# Designing a nanobody against a Protofrankia cupin

The surface covered by this nanobody lay mostly on the β-strands of a Cupin 2 conserved barrel domain protein from Protofrankia, and extended onto nearby loops. It combined nonpolar side chains, including isoleucines and prolines, with both basic and acidic ones.

Target sequence: MHVSVTAGTALPHDVEATLVRQGLRPYRWSAGPGEIFDEHTHAQHKVLFCVNGKIIFRVGGTDWPMRPGDRLDLPANTRHEAIAGPAGATCVEAFLPATGPQPGDVSV

Starting nanobody: QVQLVESGGGLVQPGRSLRLSCAASGYTIGLYTIAWYRQAPGKQRELVASIDYIGDTDYADSVKGRFTISRDNGKNTVYLQMNSLKPEDTAVYYCNVAFKNYWGQGTQVTVSS

Backbone model:
């Protein structure tokens, strides 16, 4: 299981509703210009969509840039950090429960 | 050891152009996100422009349409082309690698009549 960024098409206006219909609990957040998210992990697999702006994730010394429409898959217990671009970023994310949708079942 | 050296600053009249360079050594810039920052006296450092390893660029609203970041991997150098300069662009300009603290001395840009 590996980190990946998948390029996407235009996101639906209500990405959250789409994810809820798929059994997830989405969370929307925004970051200001250049805002840094210090390195950390999550116990569950995270799916994250860039909705606006730019955000770059770093995993294992590799940069994973995201534009609006892009999807990030972060496997469980993967160390990562992030920085928002010069105009900030807005993202929607959800964690995959152990008994529920798998990464391949999630689409928007 | 990584070094980033900024150059190309100067004193120019409003409306003129300058091109800044950020030469890297000990580091292959093509693998990472490189960004330009600026800091005016008494102000916080501001992220101005970024270029990721794919070559995708992004800009602060205050400079969009006037500034262009670019990269020459063969020369291991990142550039900032600054057109239509305004007095508000007066600052020391720095380049840096995303997620790193390789801050050098920077290069002064002064836009004044």
């Amino acid at each position: 299981m590996h980190v990946s960024v998948t390029a996407g098409t235009a996101l639906p206006h209500d990405v959250e509703a789409t994810l809820v219909r798929q059994g997830l609990r989405p969370y929307r957040w925004s970051a200001g210009p250049g805002e840094i998210f210090d390195e950390h992990t999550h116990a569950q697999h995270k799916v994250l969509f860039c909705v606006n702006g730019k955000i770059i994730f770093r995993v294992g010394g590799t940069d994973w840039p995201m534009r609006p429409g892009d999807r990030l898959d972060l496997p469980a217990n993967t160390r990562h950090e992030a920085i928002a671009g010069p105009a900030g970023a807005t993202c929607v994310e959800a964690f995959l429960p152990a008994t529920g949708p798998q990464p391949g079942d999630v689409s928007v | 050891q990584v070094q980033l050296v900024e150059s190309g600053g100067g004193l120019v009249q409003p409306g003129r152009s300058l091109r800044l360079s950020c030469a890297a050594s000990g580091y292959t810039i093509g693998l990472y996100t490189i960004a330009w920052y600026r800091q005016a006296p008494g102000k916080q450092r501001e992220l101005v422009a970024s270029i990721d390893y794919i070559g995708d660029t992004d800009y602060a609203d205050s400079v969009k349409g006037r500034f262009t970041i670019s990269r020459d991997n063969g020369k291991n150098t990142v550039y900032l082309q600054m057109n239509s300069l305004k007095p508000e662009d007066t600052a020391v300009y720095y380049c840096n690698v995303a997620f790193k603290n390789y801050w050098g001395q920077g290069t002064q840009v002064t836009v004044s009549s």

All structures and binding outcomes here are computed, and none comes from an experiment. Residues are numbered sequentially along each chain, without an antibody numbering scheme. Substitutions were always in the binder, and each variant was built from and compared with the current lead, initially the starting nanobody.

## 1. T33D and Y59I

Binder T33, in CDR1, hydrogen-bonded to target D63 through both backbone and side chain, while Y59 in CDR2 only grazed target P86 and A87. With both replaced, predicted binding was far weaker, and no reliable pose emerged. An aspartate facing D63 could have caused repulsion, but the two substitutions were not separated.

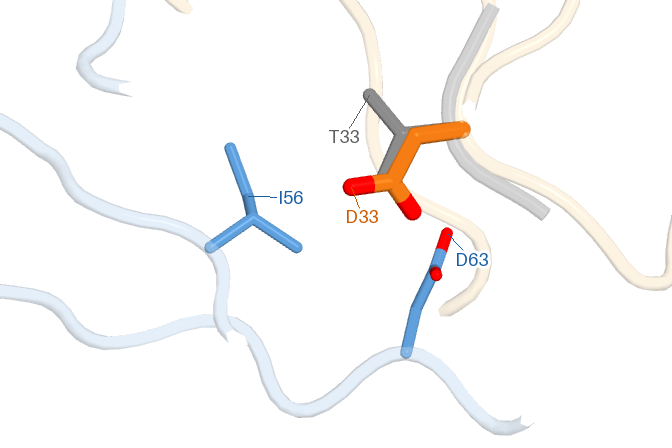
T33D laid onto the earlier design's pose near target I56 and D63, with the old side chain gray, the new one orange and target residues blue. Dashes in these pictures mark polar contacts in a single prediction; the text follows the consensus of the predictions, so the two can differ.

## 2. F99I

In CDR3, F99 packed against target I56, R58, E81, A82 and I83. Computed binding went down sharply with isoleucine, and the binder could not be placed confidently. A smaller, branched side chain probably could not cover the patch spanned by the flat ring.

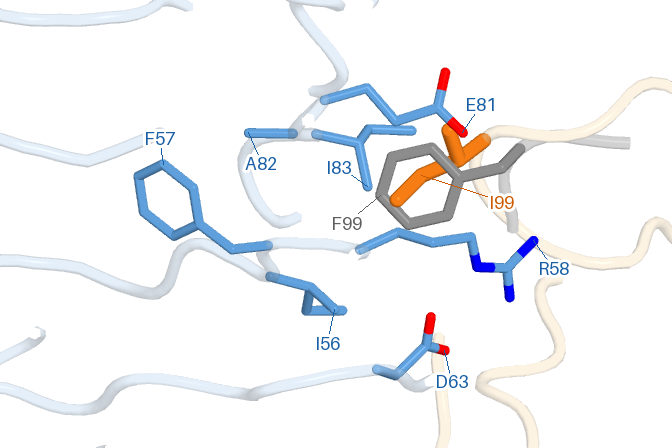
F99I with target I56, R58, E81, A82 and I83.

## 3. T33P

This variant changed only T33, the hydrogen-bonding partner of target D63. It came out far behind in the prediction, with an uncertain pose. Proline has neither a backbone NH nor a hydroxyl, so the likely cause was lost hydrogen bonding, perhaps compounded by a constrained backbone.

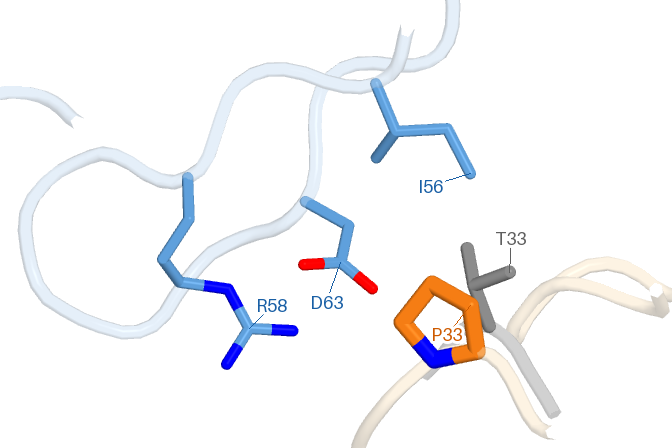
T33P with target I56, R58 and D63.

## 4. D58E

Binder D58, in CDR2, rested against target K54 and P86. Lengthening it to glutamate was predicted to impair binding severely and left no dependable pose. Since the charge was preserved, side-chain length or geometry seemed to matter.

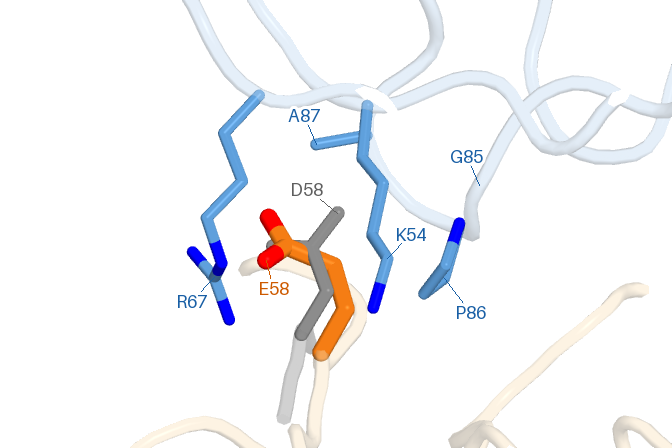
D58E with target K54, R67 and P86.

## 5. S50W and D58W

Both CDR2 residues lay against target P86, and D58 also touched K54. Two tryptophans made predicted binding much weaker, without a convincing pose. The large rings may have crowded the target loop, although neither could be blamed individually.

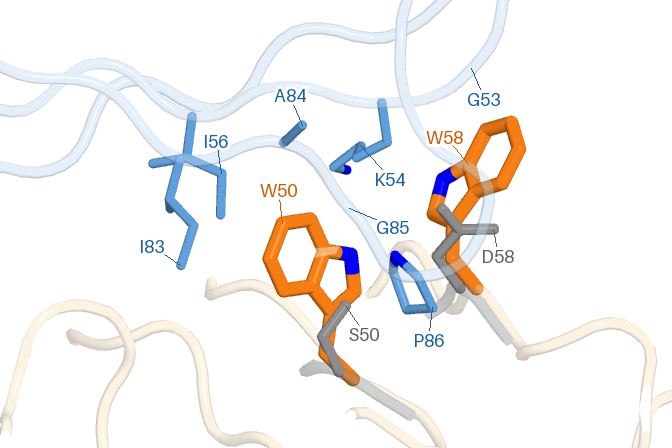
S50W and D58W with target K54, I83, G85 and P86.

## 6. A98L

A98 in CDR3 made only marginal contact with target R58 and I83. Computed binding went up with leucine, which packed on target I56 and I83. The longer side chain apparently reached nonpolar surface that alanine had left uncovered. This variant became the current lead.

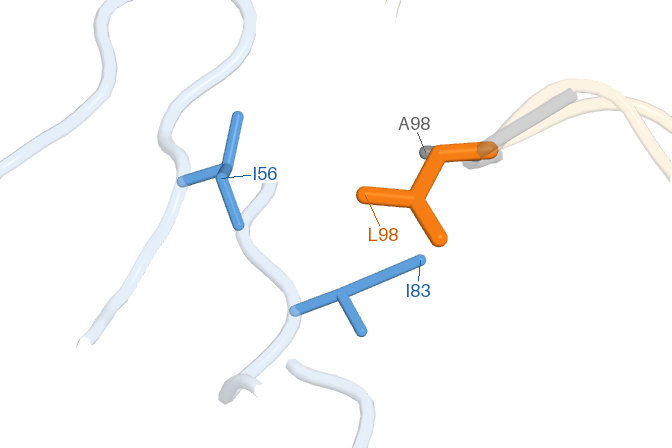
A98L with target I56 and I83.

## 7. F99I alongside L98

F99I was tried again in the new background, where the phenylalanine still contacted target I56, R58, E81, A82 and I83. Predicted binding fell steeply, and the pose was again unresolved. The neighbouring leucine evidently could not compensate for the missing ring.

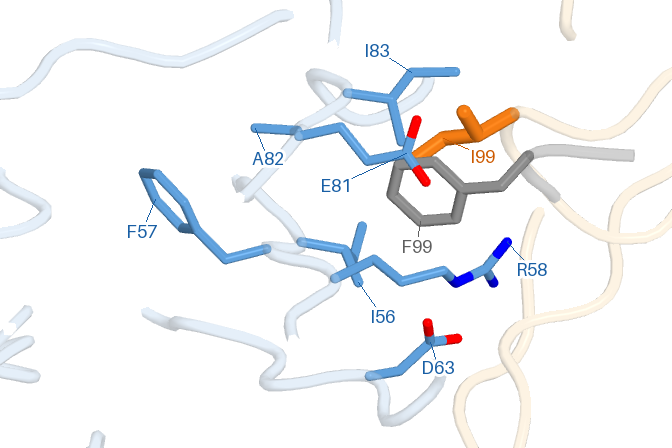
F99I with target I56, R58, E81, A82 and I83.

## 8. T33S and K100E

T33 hydrogen-bonded to target D63, while K100 in CDR3 held a positive charge close to target R58. Together, the substitutions were predicted to improve binding. S33 kept a side-chain hydrogen bond to D63, though the backbone bond was absent in this model, and E100 formed a salt bridge with R58. Turning repulsion into attraction was a plausible explanation, but neither substitution was tested alone. Both were carried forward in the current lead.

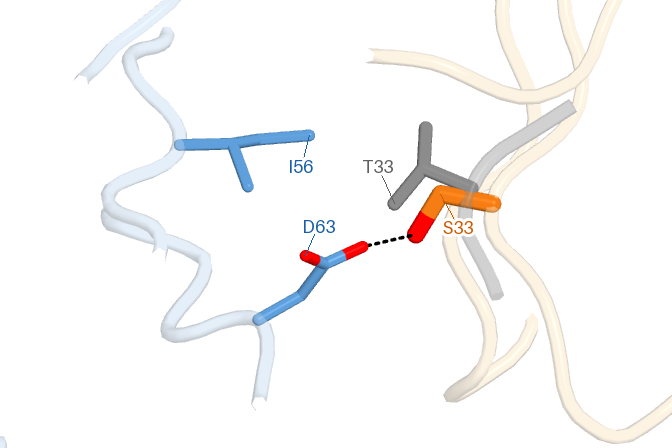
T33S with target I56 and D63.

## 9. I54Y

I54 in CDR2 just brushed target P65. The tyrosine variant came out behind in the prediction, so isoleucine stayed. Y54 did pack on P65, and the contacts did not explain the decline. Added contact alone was no guarantee of improvement.

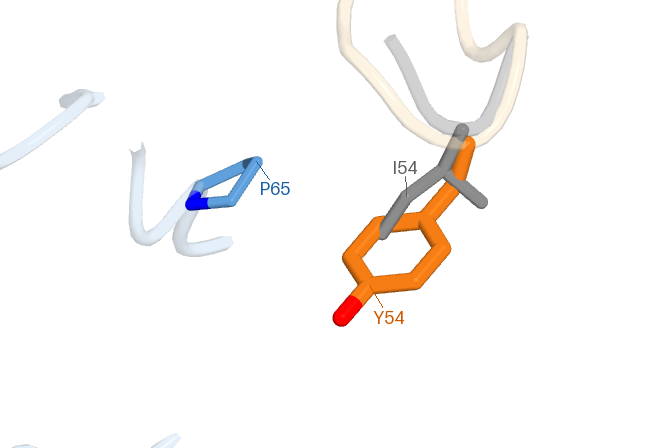
I54Y with target P65.

## 10. D52Q and F99Y

D52 in CDR2 formed a salt bridge with target K54 and packed on P65. F99 occupied its usual patch around target I56 and I83, now touching D63 too. Computed binding dropped heavily for the pair, and no trustworthy pose remained. Glutamine removed a charge and tyrosine added a hydroxyl to a packed ring, so either or both could have been responsible.

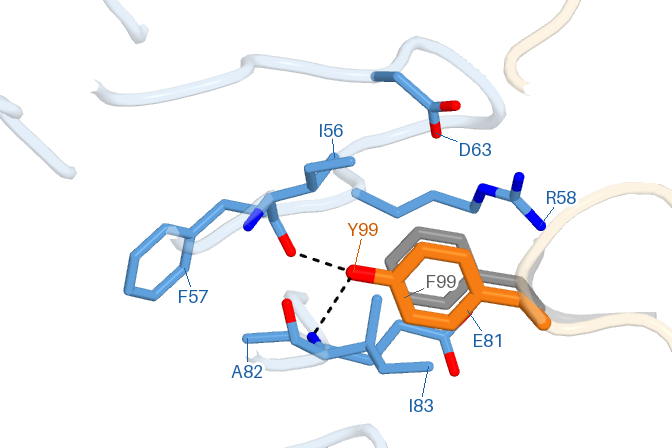
F99Y with target I56, R58, D63, E81 and I83.

## 11. D58L

Here binder D58, still against target K54 and P86, was exchanged for a nonpolar residue. Predicted binding was much weaker, and the binding mode was uncertain. Taken with D58E, this suggested that the position needed a side chain both short and polar, possibly acidic.

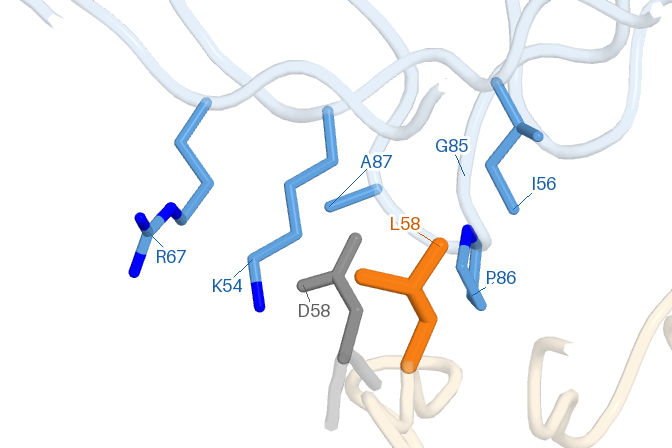
D58L with target K54, R67 and P86.

## 12. Y32K

Y32 in CDR1 had packed on target R58 at the start but had no consistent contact in the current lead. Lysine left predicted binding about the same and was not retained. K32 hydrogen-bonded to the backbone of target G61 but brought positive charge near R58, and these effects may have cancelled.

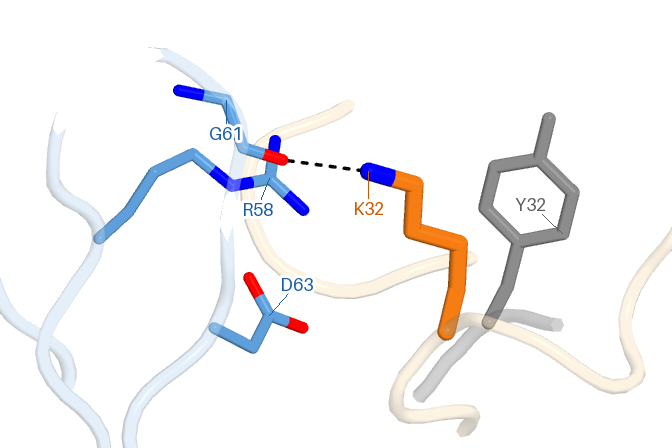
Y32K with target R58, G61 and D63.

## 13. T57D and D58W

In CDR2, T57 lightly touched target R67, and D58 lay against target K54 and P86. The combination was predicted to impair binding greatly, yielding no credible pose. Earlier results at binder position 58 made tryptophan the likelier cause, but the effect of T57D remained unknown.

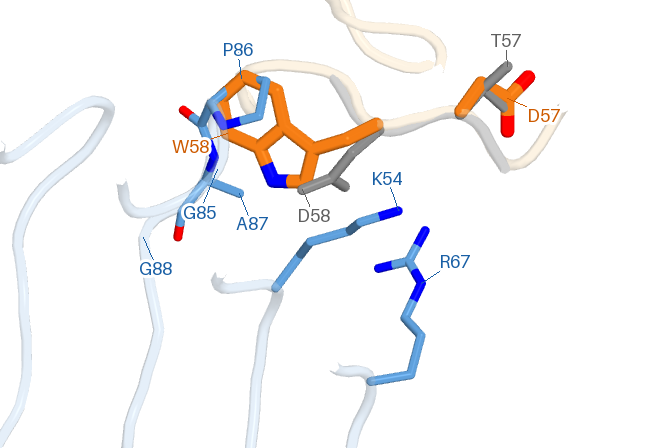
T57D and D58W laid onto the earlier design's pose near target K54, R67 and P86.

## 14. D56E

D56 in CDR2 formed salt bridges with both target K54 and R67, and also packed on R67. With glutamate, computed binding went down by a wide margin. E56 kept its interactions with R67 but lost the bridge to K54. The shorter aspartate probably positioned its carboxylate to serve both partners.

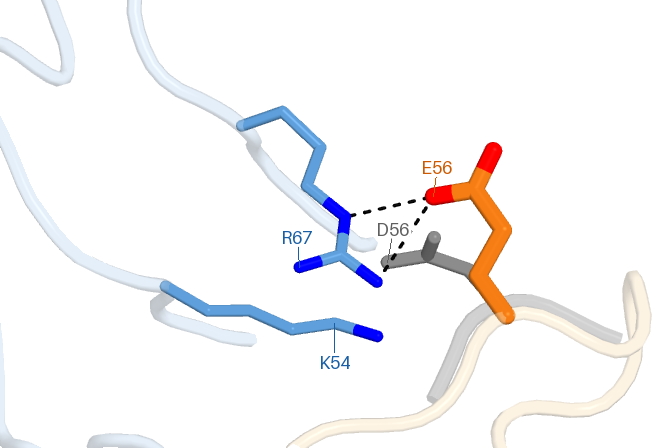
D56E with target K54 and R67.

## 15. F99G

Glycine removed the side chain that packed on target I56, R58, D63, E81, A82 and I83. This variant finished far behind in the prediction. G99 only skimmed target I36 and I83. Binder L98 picked up packing on I56 and a backbone hydrogen bond to R58, but these apparently could not replace the ring.

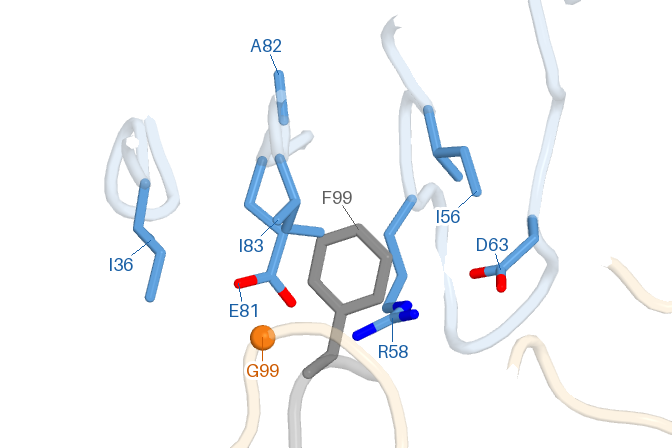
F99G with target I36, I56, R58 and I83.

## 16. F99S

Serine was next to replace F99 on the patch around target I56 and I83. Predicted binding was far weaker, with no settled pose. Like the isoleucine and glycine results, this pointed to a need for broad nonpolar coverage.

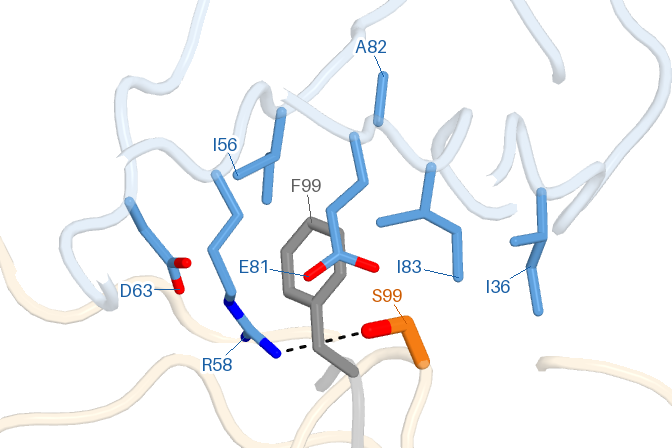
F99S with target I56, R58, E81 and I83.

## 17. Y53F and D56N

Y53 in CDR2 packed on target D63 and P65, while D56 bridged target K54 and R67. Computed binding declined sharply when both were changed. F53 preserved the packing, whereas neutral N56 made only faint contact with K54 and R67. The lost salt bridges were the likelier cause, consistent with D56E, although D56N was not isolated.

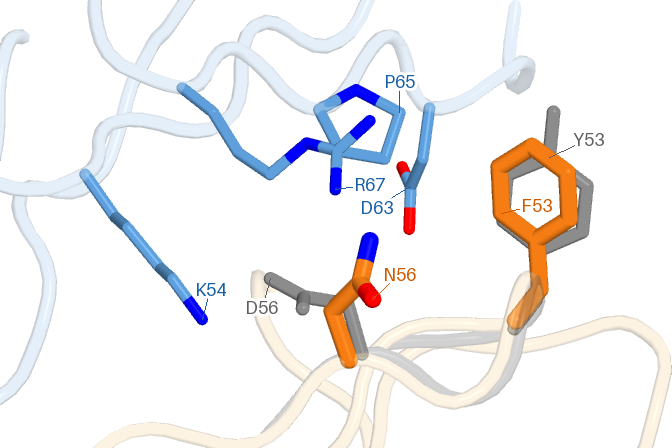
Y53F and D56N with target K54, D63, P65 and R67.

## 18. Y53N

This variant replaced only Y53, whose ring lay against target D63 and P65. Predicted binding was stronger. N53 gave up the P65 contact but still packed on D63 and hydrogen-bonded to its backbone. Nearby, binder D52 gained packing on target K54 as binder D58 lost it. A small amide probably suited the exposed strand backbone better than a ring did, and the substitution was kept.

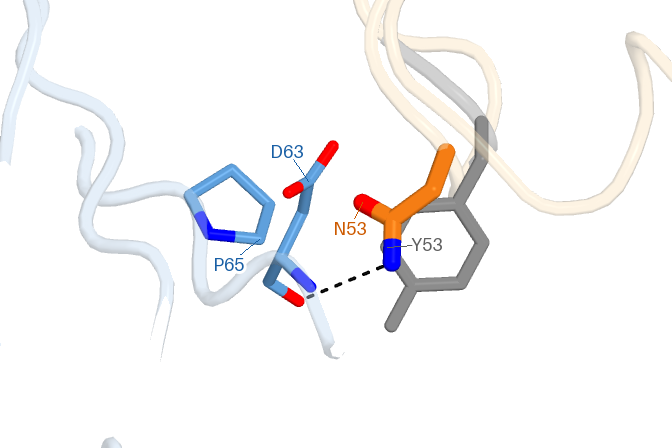
Y53N with target D63 and P65.

## The resulting design

The best design overall carried T33S, Y53N, A98L and K100E. It came out far ahead of the starting nanobody in the prediction, with a confidently modelled interface. In that model, S33 bonded to target D63 through both backbone and side chain, and L98 packed on target I83.

Final nanobody: QVQLVESGGGLVQPGRSLRLSCAASGYTIGLYSIAWYRQAPGKQRELVASIDNIGDTDYADSVKGRFTISRDNGKNTVYLQMNSLKPEDTAVYYCNVLFENYWGQGTQVTVSS

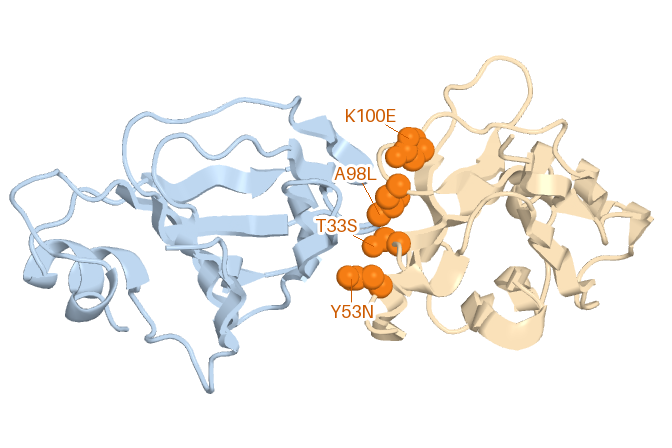
The whole final complex, with the target pale blue, the binder pale orange and side chains differing from the start as orange spheres.

## What this target wants from a binder

The predictions favored phenylalanine at binder position 99, spread across target I56, R58, E81, A82 and I83, with leucine beside it at 98. Isoleucine, serine and glycine were all poor replacements for the ring.

They also favored acidic partners for the target's basic residues: binder D52 for K54, D56 for both K54 and R67, and E100 for R58. The evidence was clearest for aspartate at 56, since positions 52 and 100 were changed only in pairs. Target D63 was best served by small hydrogen-bond donors, with serine or threonine at binder position 33 and asparagine at 53.

Around target P86, the models favored retaining binder D58, with S50 and the framework residues L47 and A60 supplying further packing. Choices to avoid, by these predictions, included proline at 33, tyrosine at 54, glutamate at 56 or 58, and leucine at 58. Tryptophan near P86 was also suspect, though tried only in combinations. Matching charge was not enough on this surface, and side-chain length appeared to matter as well.